The target is the wall-associated kinase 3-like protein of Zymobacter palmae, or possibly one domain of it: MQDIHRFEATSVSCFSENGVDIIGLSDDDQEPEHFVVLMQMREDGIPGEQSIEMQTEATGRPVTEGFTAVRLARHHMEVALTEKWQELLGYGTIEVTLPERHEHQLLAQYLHLCLDNTAIELTIDN

The starting binder is an 87-residue minibinder: MSEEELERLEERIRRRYLYQADFFFHIFFKGFQRRLEEIIEEYGDDPEALREKVRELYRRYENRFVERMEKIREEAEEELEEARRRR

Here is the predicted structure of the unmutated complex.
């Protein structure tokens, strides 16, 4: 975790559909080049059947076992990658600068919805 | 892998890419709304300019959305083909 991939988000989106909870951060709402999408799929919407997936511009596809931890601070969000994806991508952390105005409380709520009761560590700063 | 197991794997693959598409639809729609508000603020007193700017905005977002959806479709089809070959 010595190298960091950084981008600035202009879009922070949190929503749920058919039992799937989705968090998305993107650097542009017209021609995104860098993005992070975290999804709690819950296999057919059943709460006890969890499947946490991540996709970025670098993974090419949604992947399981993509990350081990998320830290949310006031102005940025950090995603710590697994050793596998650190080796593949050449960085161990994605750091996303949040826009000055975003729904921070909603983002924190969705991080809990997606990650509570998983092996992924969640840290939310004040 | 049985035919039933393959069908379930394919369904899971399609579902994952469906939600990726949902994310991009969501951010493109929010971006369109934001830029539309800016155009109304700037050109709201000039109906001809307003219509022209809205048409330009719509065309740009439609093109980017279609391009992104095509990329998602291509990735999903590649993963489905890989799953079928591993039978």
């Amino acid at each position: 975790m010595q190298d960091i991939h950084r981008f600035e988000a202009t879009s922070v989106s949190c929503f749920s559909e058919n039992g799937v909870d989705i968090i998305g951060l993107s650097d542009d709402d017209q021609e995104p080049e860098h993005f992070v999408v975290l999804m709690q799929m819950r296999e057919d919407g059943i709460p006890g059947e969890q499947s946490i997936e991540m996709q970025t511009e670098a993974t090419g596809r949604p992947v399981t076992e993509g990350f081990t931890a998320v830290r949310l601070a006031r102005h940025h969000m950090e995603v710590a990658l697994t050793e596998k994806w650190q080796e593949l991508l050449g960085y161990g952390t994605i750091e996303v600068t949040l826009p000055e105005r975003h729904e921070h409380q909603l983002l924190a709520q969705y991080l809990h919805l997606c990650l509570d009761n998983t092996a992924i560590e969640l840290t939310i700063d004040n | 892998m049985s035919e039933e197991e393959l069908e379930r794997l394919e369904e899971r693959i399609r579902r994952r890419y469906l939600y990726q598409a949902d994310f991009f639809f969501h951010i493109f729609f929010k971006g369109f709304q934001r830029r539309l508000e800016e155009i109304i603020e700037e050109y709201g007193d000039d109906p001809e300019a307003l219509r022209e700017k809205v048409r330009e905005l719509y065309r740009r977002y439609e093109n980017r959305f279609v391009e992104r959806m095509e990329k998602i479709r291509e990735e999903a089809e590649e993963e489905l083909e890989e799953a079928r070959r591993r039978r």

The site is a sheet surface bordered by loops. Target residues F15, V20, I22, F35, V37 and M39 offer hydrophobic side chains, while target E17, E43, E53 and the D29 to P32 loop supply negative charge, and target R61 a positive one. The binder's first helix lays Y19, Q20, F23 and F24 against the sheet, and its second helix reaches the loops.

Every structure and binding outcome here comes from computational prediction, with nothing measured. Each design is compared with the parent sequence, meaning the best so far, and edits always refer to the binder.

The binder with F23->A is predicted to be a weaker hit than the parent sequence. On the first helix, F23 rests against target F15, G24 and V37, where the glycine leaves room for a ring. With alanine, the binder cannot be placed reliably. A methyl group probably leaves too much of this surface unfilled, and phenylalanine stays.

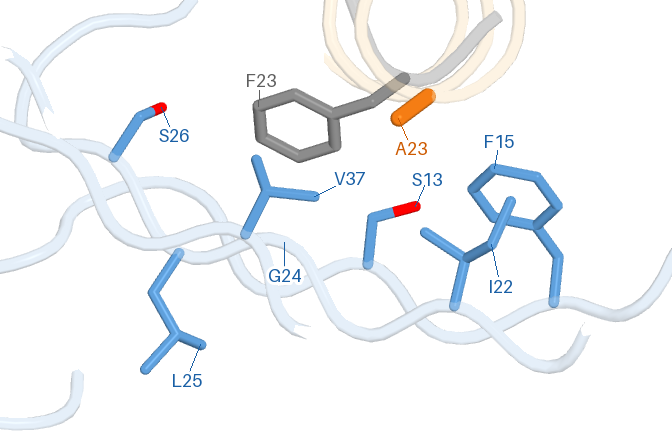
F23->A beside target F15, G24 and V37, with the old side chain in gray, the new one in orange and target residues in blue. Throughout, dashed lines are the polar contacts of just the one model drawn; only those that persist from model to model count as bonds in the text.

Under R34->V and R68->S, the modelled interface becomes weaker. Binder R34 forms a salt bridge with target D29, and binder R68 hydrogen-bonds to the backbone of target P32. The shorter, neutral replacements plausibly lose both holds on this loop, but the binder's placement is uncertain and neither edit is isolated. Both are dropped.

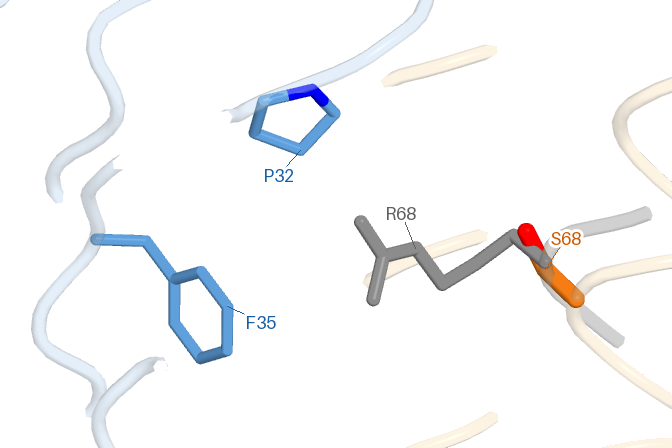
R68->S near target P32 and F35.

After R16->K, H26->N and F28->N, the binder shows a predicted loss in affinity. In the parent sequence, R16 pairs with target E53 and touches target P62, H26 lies against target F15, and F28 covers target D29, Q30 and P32. Lysine keeps the charge, but two rings give way to small polar groups. Lost packing is a reasonable guess, though no dependable structure confirms it, and the parent sequence stands.

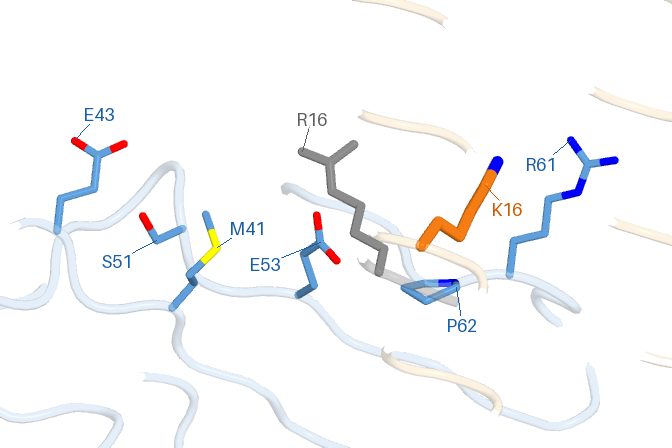
R16->K near target E53 and P62.

With D22->H and R35->F, the design is computed to be a weaker hit. Binder D22 touches target F15 and sits near the like charge of target E17, while binder R35 pairs with target D29. Any relief from removing the aspartate may be outweighed by losing that salt bridge. The new binding geometry is unresolved, and neither edit is kept.

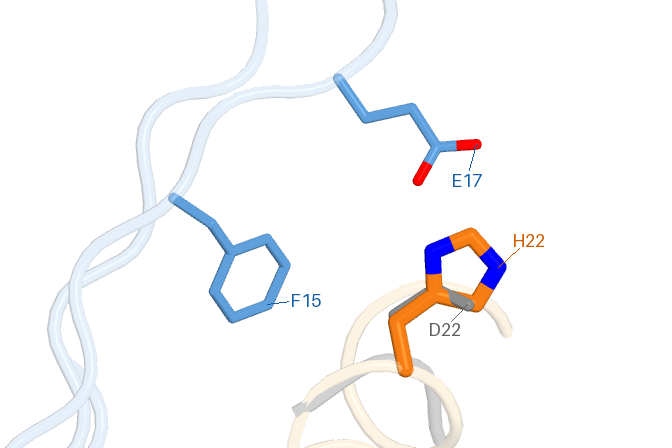
D22->H beside target F15 and E17.

Under F24->L, the interface is expected to weaken. Binder F24 nestles against target P32 and F35, and the leucine version finds no convincing position on the target. Since leucine is also hydrophobic, the loss suggests that the size and flat face of the ring matter beside a proline and another aromatic. F24 is retained.

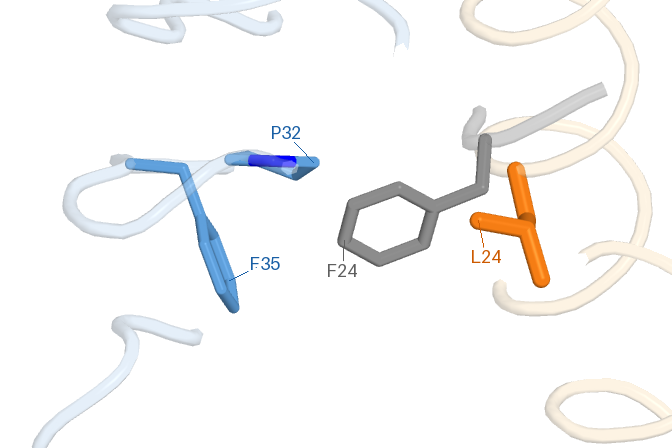
F24->L beside target P32 and F35.

After D22->K, the binder shows a predicted gain in affinity over the parent sequence. The lysine lies along target E17 and forms a salt bridge with it, so the likely cause is a repulsion turned into an attraction. Nearby, binder Q20 gains contact with target M39 and P62, and binder F23 with target I22, while binder Y17 leaves target R61. K22 is carried forward.

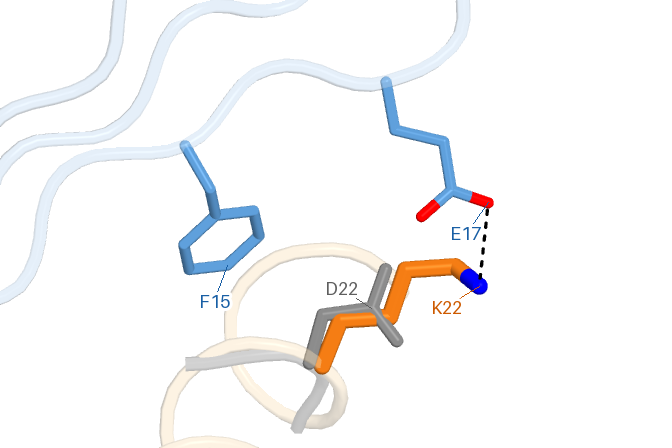
D22->K beside target F15 and E17.

The binder with R12->Q, Y17->F and F24->V is predicted to be a far weaker hit. These edits remove a charge paired with target E43, the hydroxyl of a ring resting on target P62, and the ring that meets target P32 and F35. No trustworthy complex emerges. The earlier leucine result makes F24->V a suspect, especially as valine is smaller and less suited to helices. All three are discarded.

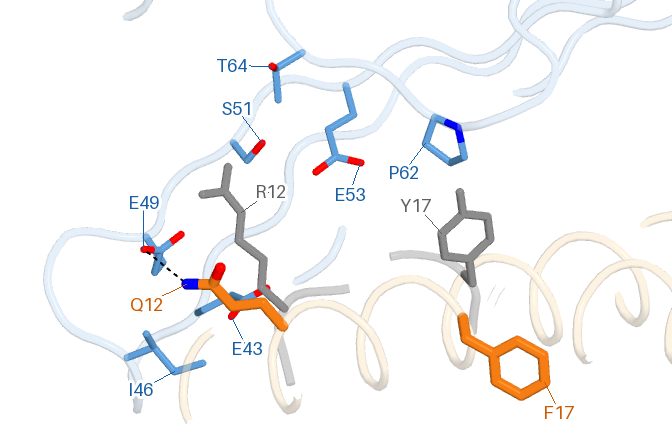
R12->Q and Y17->F near target E43, E53 and P62.

Under R15->L, the computed interface becomes weaker. Binder R15 lies against target M41 and hydrogen-bonds to the backbone of target N18 and M41. Leucine only grazes that methionine and has no side-chain hydrogen bond donor, which may explain the loss in this parent sequence. The edit is not kept.

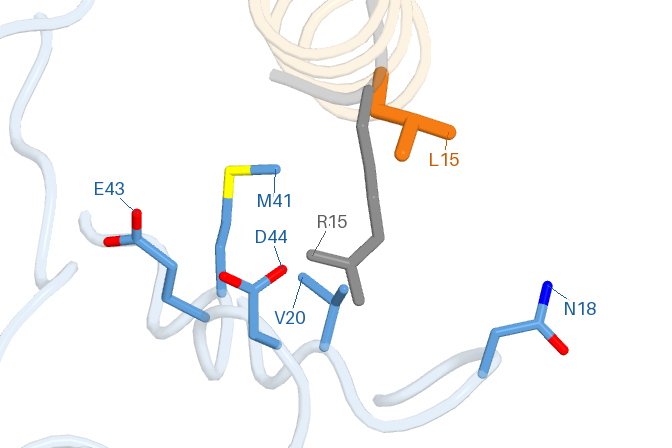
R15->L near target N18 and M41.

After Y19->A and R64->L, predicted affinity falls. At binder position 19, alanine still meets target V20 and I22 but gives up the tyrosine's contact with target E17 and hydrogen bond to target N18. On the second helix, L64 touches target Q30 and E31 without the former salt bridge to the latter. Either loss could matter, even though binder R15 finds a new partner in target E43. Neither edit survives.

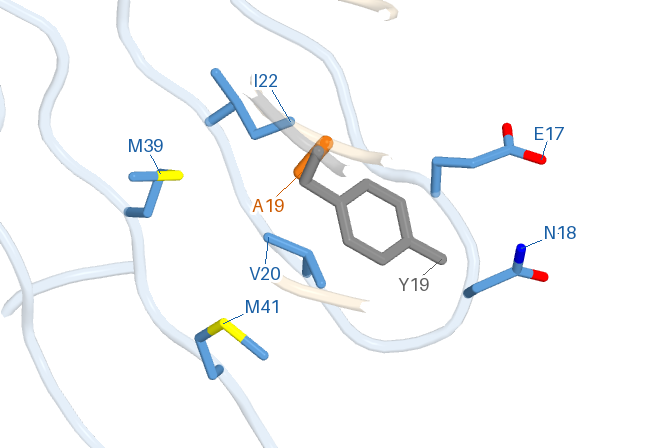
Y19->A among target E17, N18, V20 and I22.

With R16->A, E75->Q and E79->H, the binder is modelled as a stronger hit. Binder A16 keeps contact with target P62 but loses the salt bridge to target E53. Binder Q75 likewise gives up a salt bridge to target R61 and only brushes target Q55 and G60, whereas binder H79 settles against that arginine, which the glutamate hardly reached. Binder R12 also gains a hydrogen bond to the backbone of target Q50. Better fit may outweigh the lost charge pairs, but no single edit can take the credit. All three enter the parent sequence.

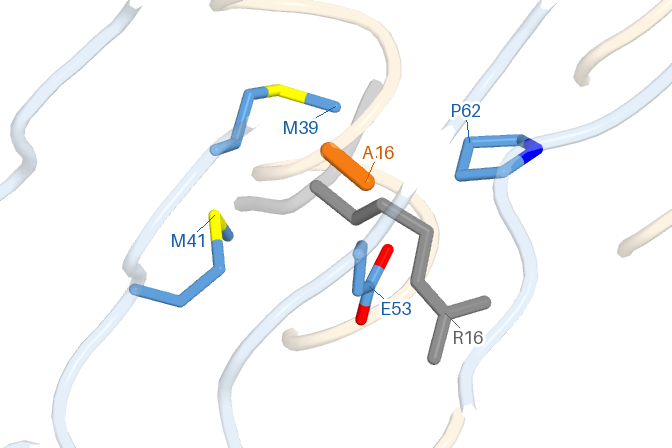
R16->A near target M39, E53 and P62.

Under F24->L, R35->E and H79->I, the predicted interface becomes far weaker, with no reliable binding arrangement. The design repeats an unfavorable leucine, puts an acid where arginine paired with target D29, and removes the ring lying against target R61. Repulsion from the acidic loop plausibly compounds poorer packing. The edits are set aside.

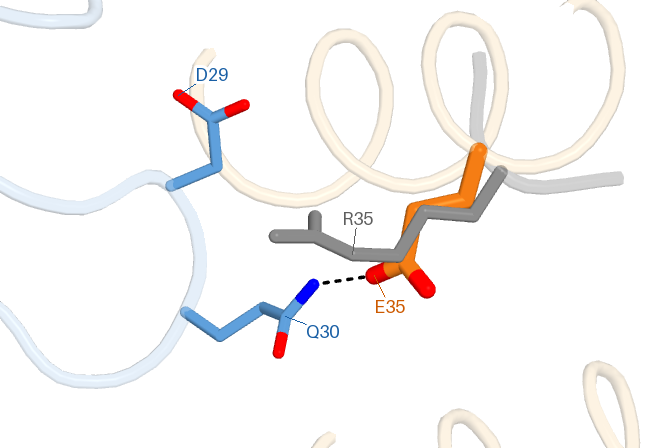
R35->E beside target D29 and Q30.

After Y19->I, the binder is expected to lose affinity. Isoleucine keeps target V20 and I22 and adds target M39, but no longer reaches target E17, and binder K22 slips away from target F15. Hydrophobic contact alone seems insufficient here, perhaps because tyrosine spans both the nonpolar patch and its polar edge. Y19 stays.

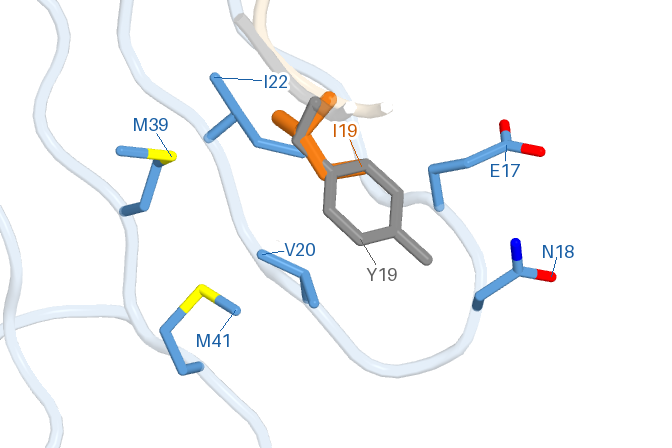
Y19->I among target E17, V20, I22 and M39.

The binder with Y17->M, H26->W and H79->Q is computed to be a much weaker hit. Binder Y17 rests on target R61 and P62, and binder H26 on target F15, but neither replacement holds a consistent contact. Binder Q79 still meets target R61, so the two first-helix edits look the likelier causes. None is carried forward.

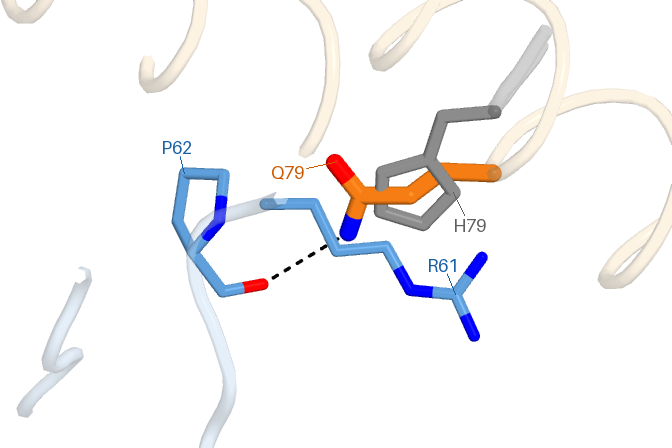
H79->Q beside target R61 and P62.

Under F23->Y, F24->M and F28->M, the modelled interface weakens. Binder Y23 keeps target F15, G24 and V37 but loses target S13 and S26. Binder M24 still meets target P32 and F35, while binder M28 only skims target D29 and Q30. The phenylalanines probably fit these surfaces more closely, although their separate contributions are unknown, and all three remain.

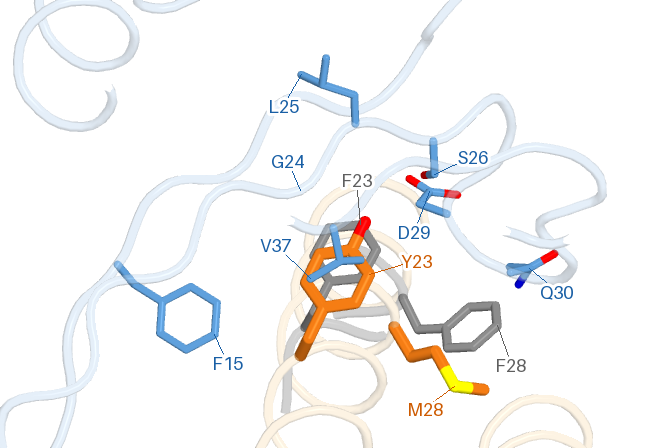
F23->Y and F28->M with target F15, G24, V37, D29 and Q30.

After R12->I, Y19->W and R35->Y, the binder shows a large predicted loss in affinity. In the parent sequence, R12 forms salt bridges with target E43 and E53, R35 forms one with target D29, and Y19 fits against target E17, V20 and I22. Removing positive charge at both ends of the site probably hurts, and the bulkier tryptophan may crowd its patch. The new complex is too uncertain to separate these explanations, and the parent sequence is unchanged.

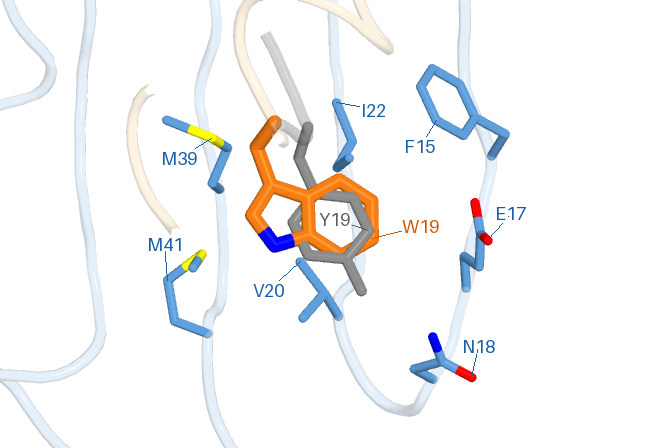
Y19->W among target E17, V20, I22 and M39.

The binder with H26->R, I27->V and H79->Y is predicted to be a stronger hit than the parent sequence. Binder R26 preserves contact with target F15 and adds a hydrogen bond to target S13, as suits a long side chain with a polar tip. Binder position 27 shifts its contact from target S11 to target D29, and binder Y79 lies against target R61, where an aromatic face could favor the positive charge. Any of these might help, and they are adopted together.

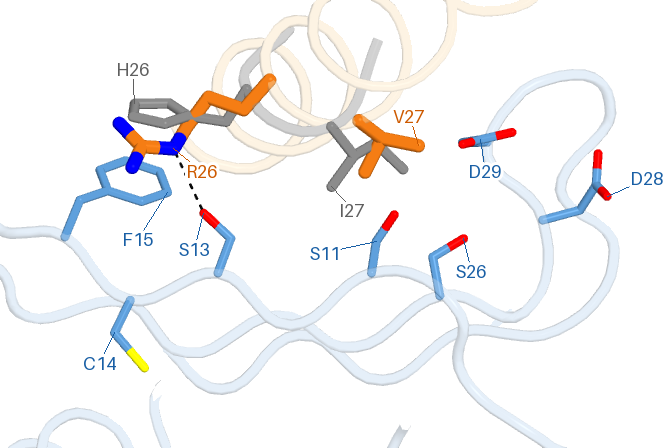
I27->V and H26->R near target S11, S13, F15 and D29.

Under R15->L and Q20->M, the computed interface becomes stronger. Binder Q20 touches and hydrogen-bonds to target Q55. Methionine gives up that bond but keeps the contact and extends onto target F35, V37 and M39, while binder Y19 also reaches target M39. Binder L15 again only grazes target M41. Since that leucine was unfavorable alone, fuller coverage of the hydrophobic sheet by M20 is the likelier source of the gain. The leucine may also cost less now, because R15 in this parent sequence already lacks its earlier hydrogen bonds. Both edits are kept.

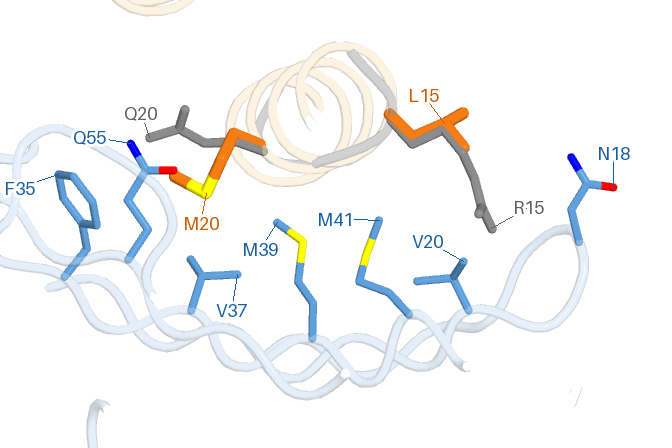
Q20->M and R15->L with target F35, V37, M39, M41 and Q55.

After F28->W, the binder shows a modelled loss in affinity. Binder F28 sits against target Q30 and P32, whereas tryptophan makes only glancing contact with target D29. Binder Y61 and R12 also lose their hydrogen bonds to the backbone of target D29 and Q50, respectively. The larger ring probably fits this loop poorly, and phenylalanine stays.

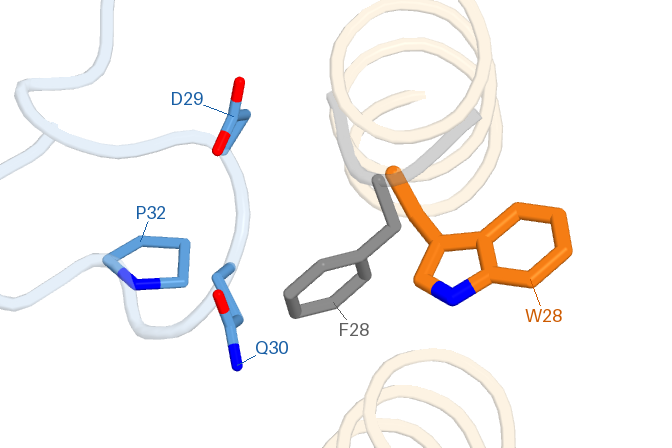
F28->W beside target D29, Q30 and P32.

The best design overall carries R15->L, R16->A, Q20->M, D22->K, H26->R, I27->V, E75->Q and E79->Y. It is predicted to bind far better than the starting binder, and its interface is modelled with confidence. Its sequence is: MSEEELERLEERIRLAYLYMAKFFFRVFFKGFQRRLEEIIEEYGDDPEALREKVRELYRRYENRFVERMEKIREQAEEYLEEARRRR

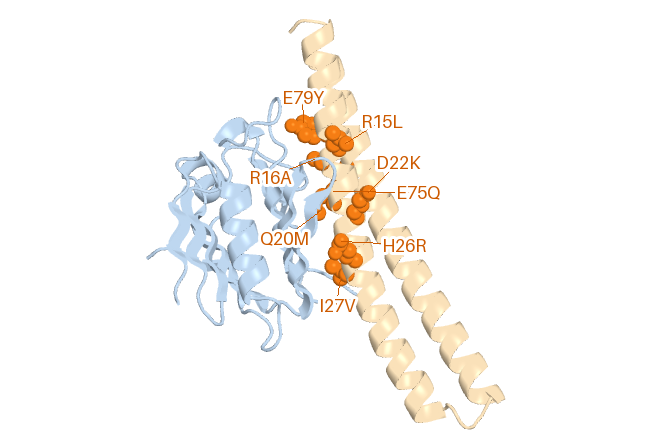
The whole final complex, with the target in pale blue, the binder in pale orange and the side chains that differ from the start as orange spheres.

Against this target, the predictions favor a helix with a closely fitted hydrophobic center. They call for phenylalanine at binder position 23 over target F15, G24 and V37, at 24 against target P32 and F35, and at 28 beside target Q30 and P32. Tyrosine suits binder position 19, spanning target E17, V20 and I22, and methionine appears to suit position 20, over target F35, V37 and M39.

Around that center, the predictions favor positive charge facing the target's acids. The clearest case is binder K22 opposite target E17. Combined edits also support binder R12 near target E43 and E53, binder R34 and R35 near target D29, and binder R64 near target E31, as well as rings at binder positions 17 and 79 against target R61 and P62. The changes to avoid are acids facing target E17 or D29, stripping the arginines from around the acidic loop, and resizing the central rings, since even hydrophobic substitutes such as I19, L24 and W28 lower predicted affinity.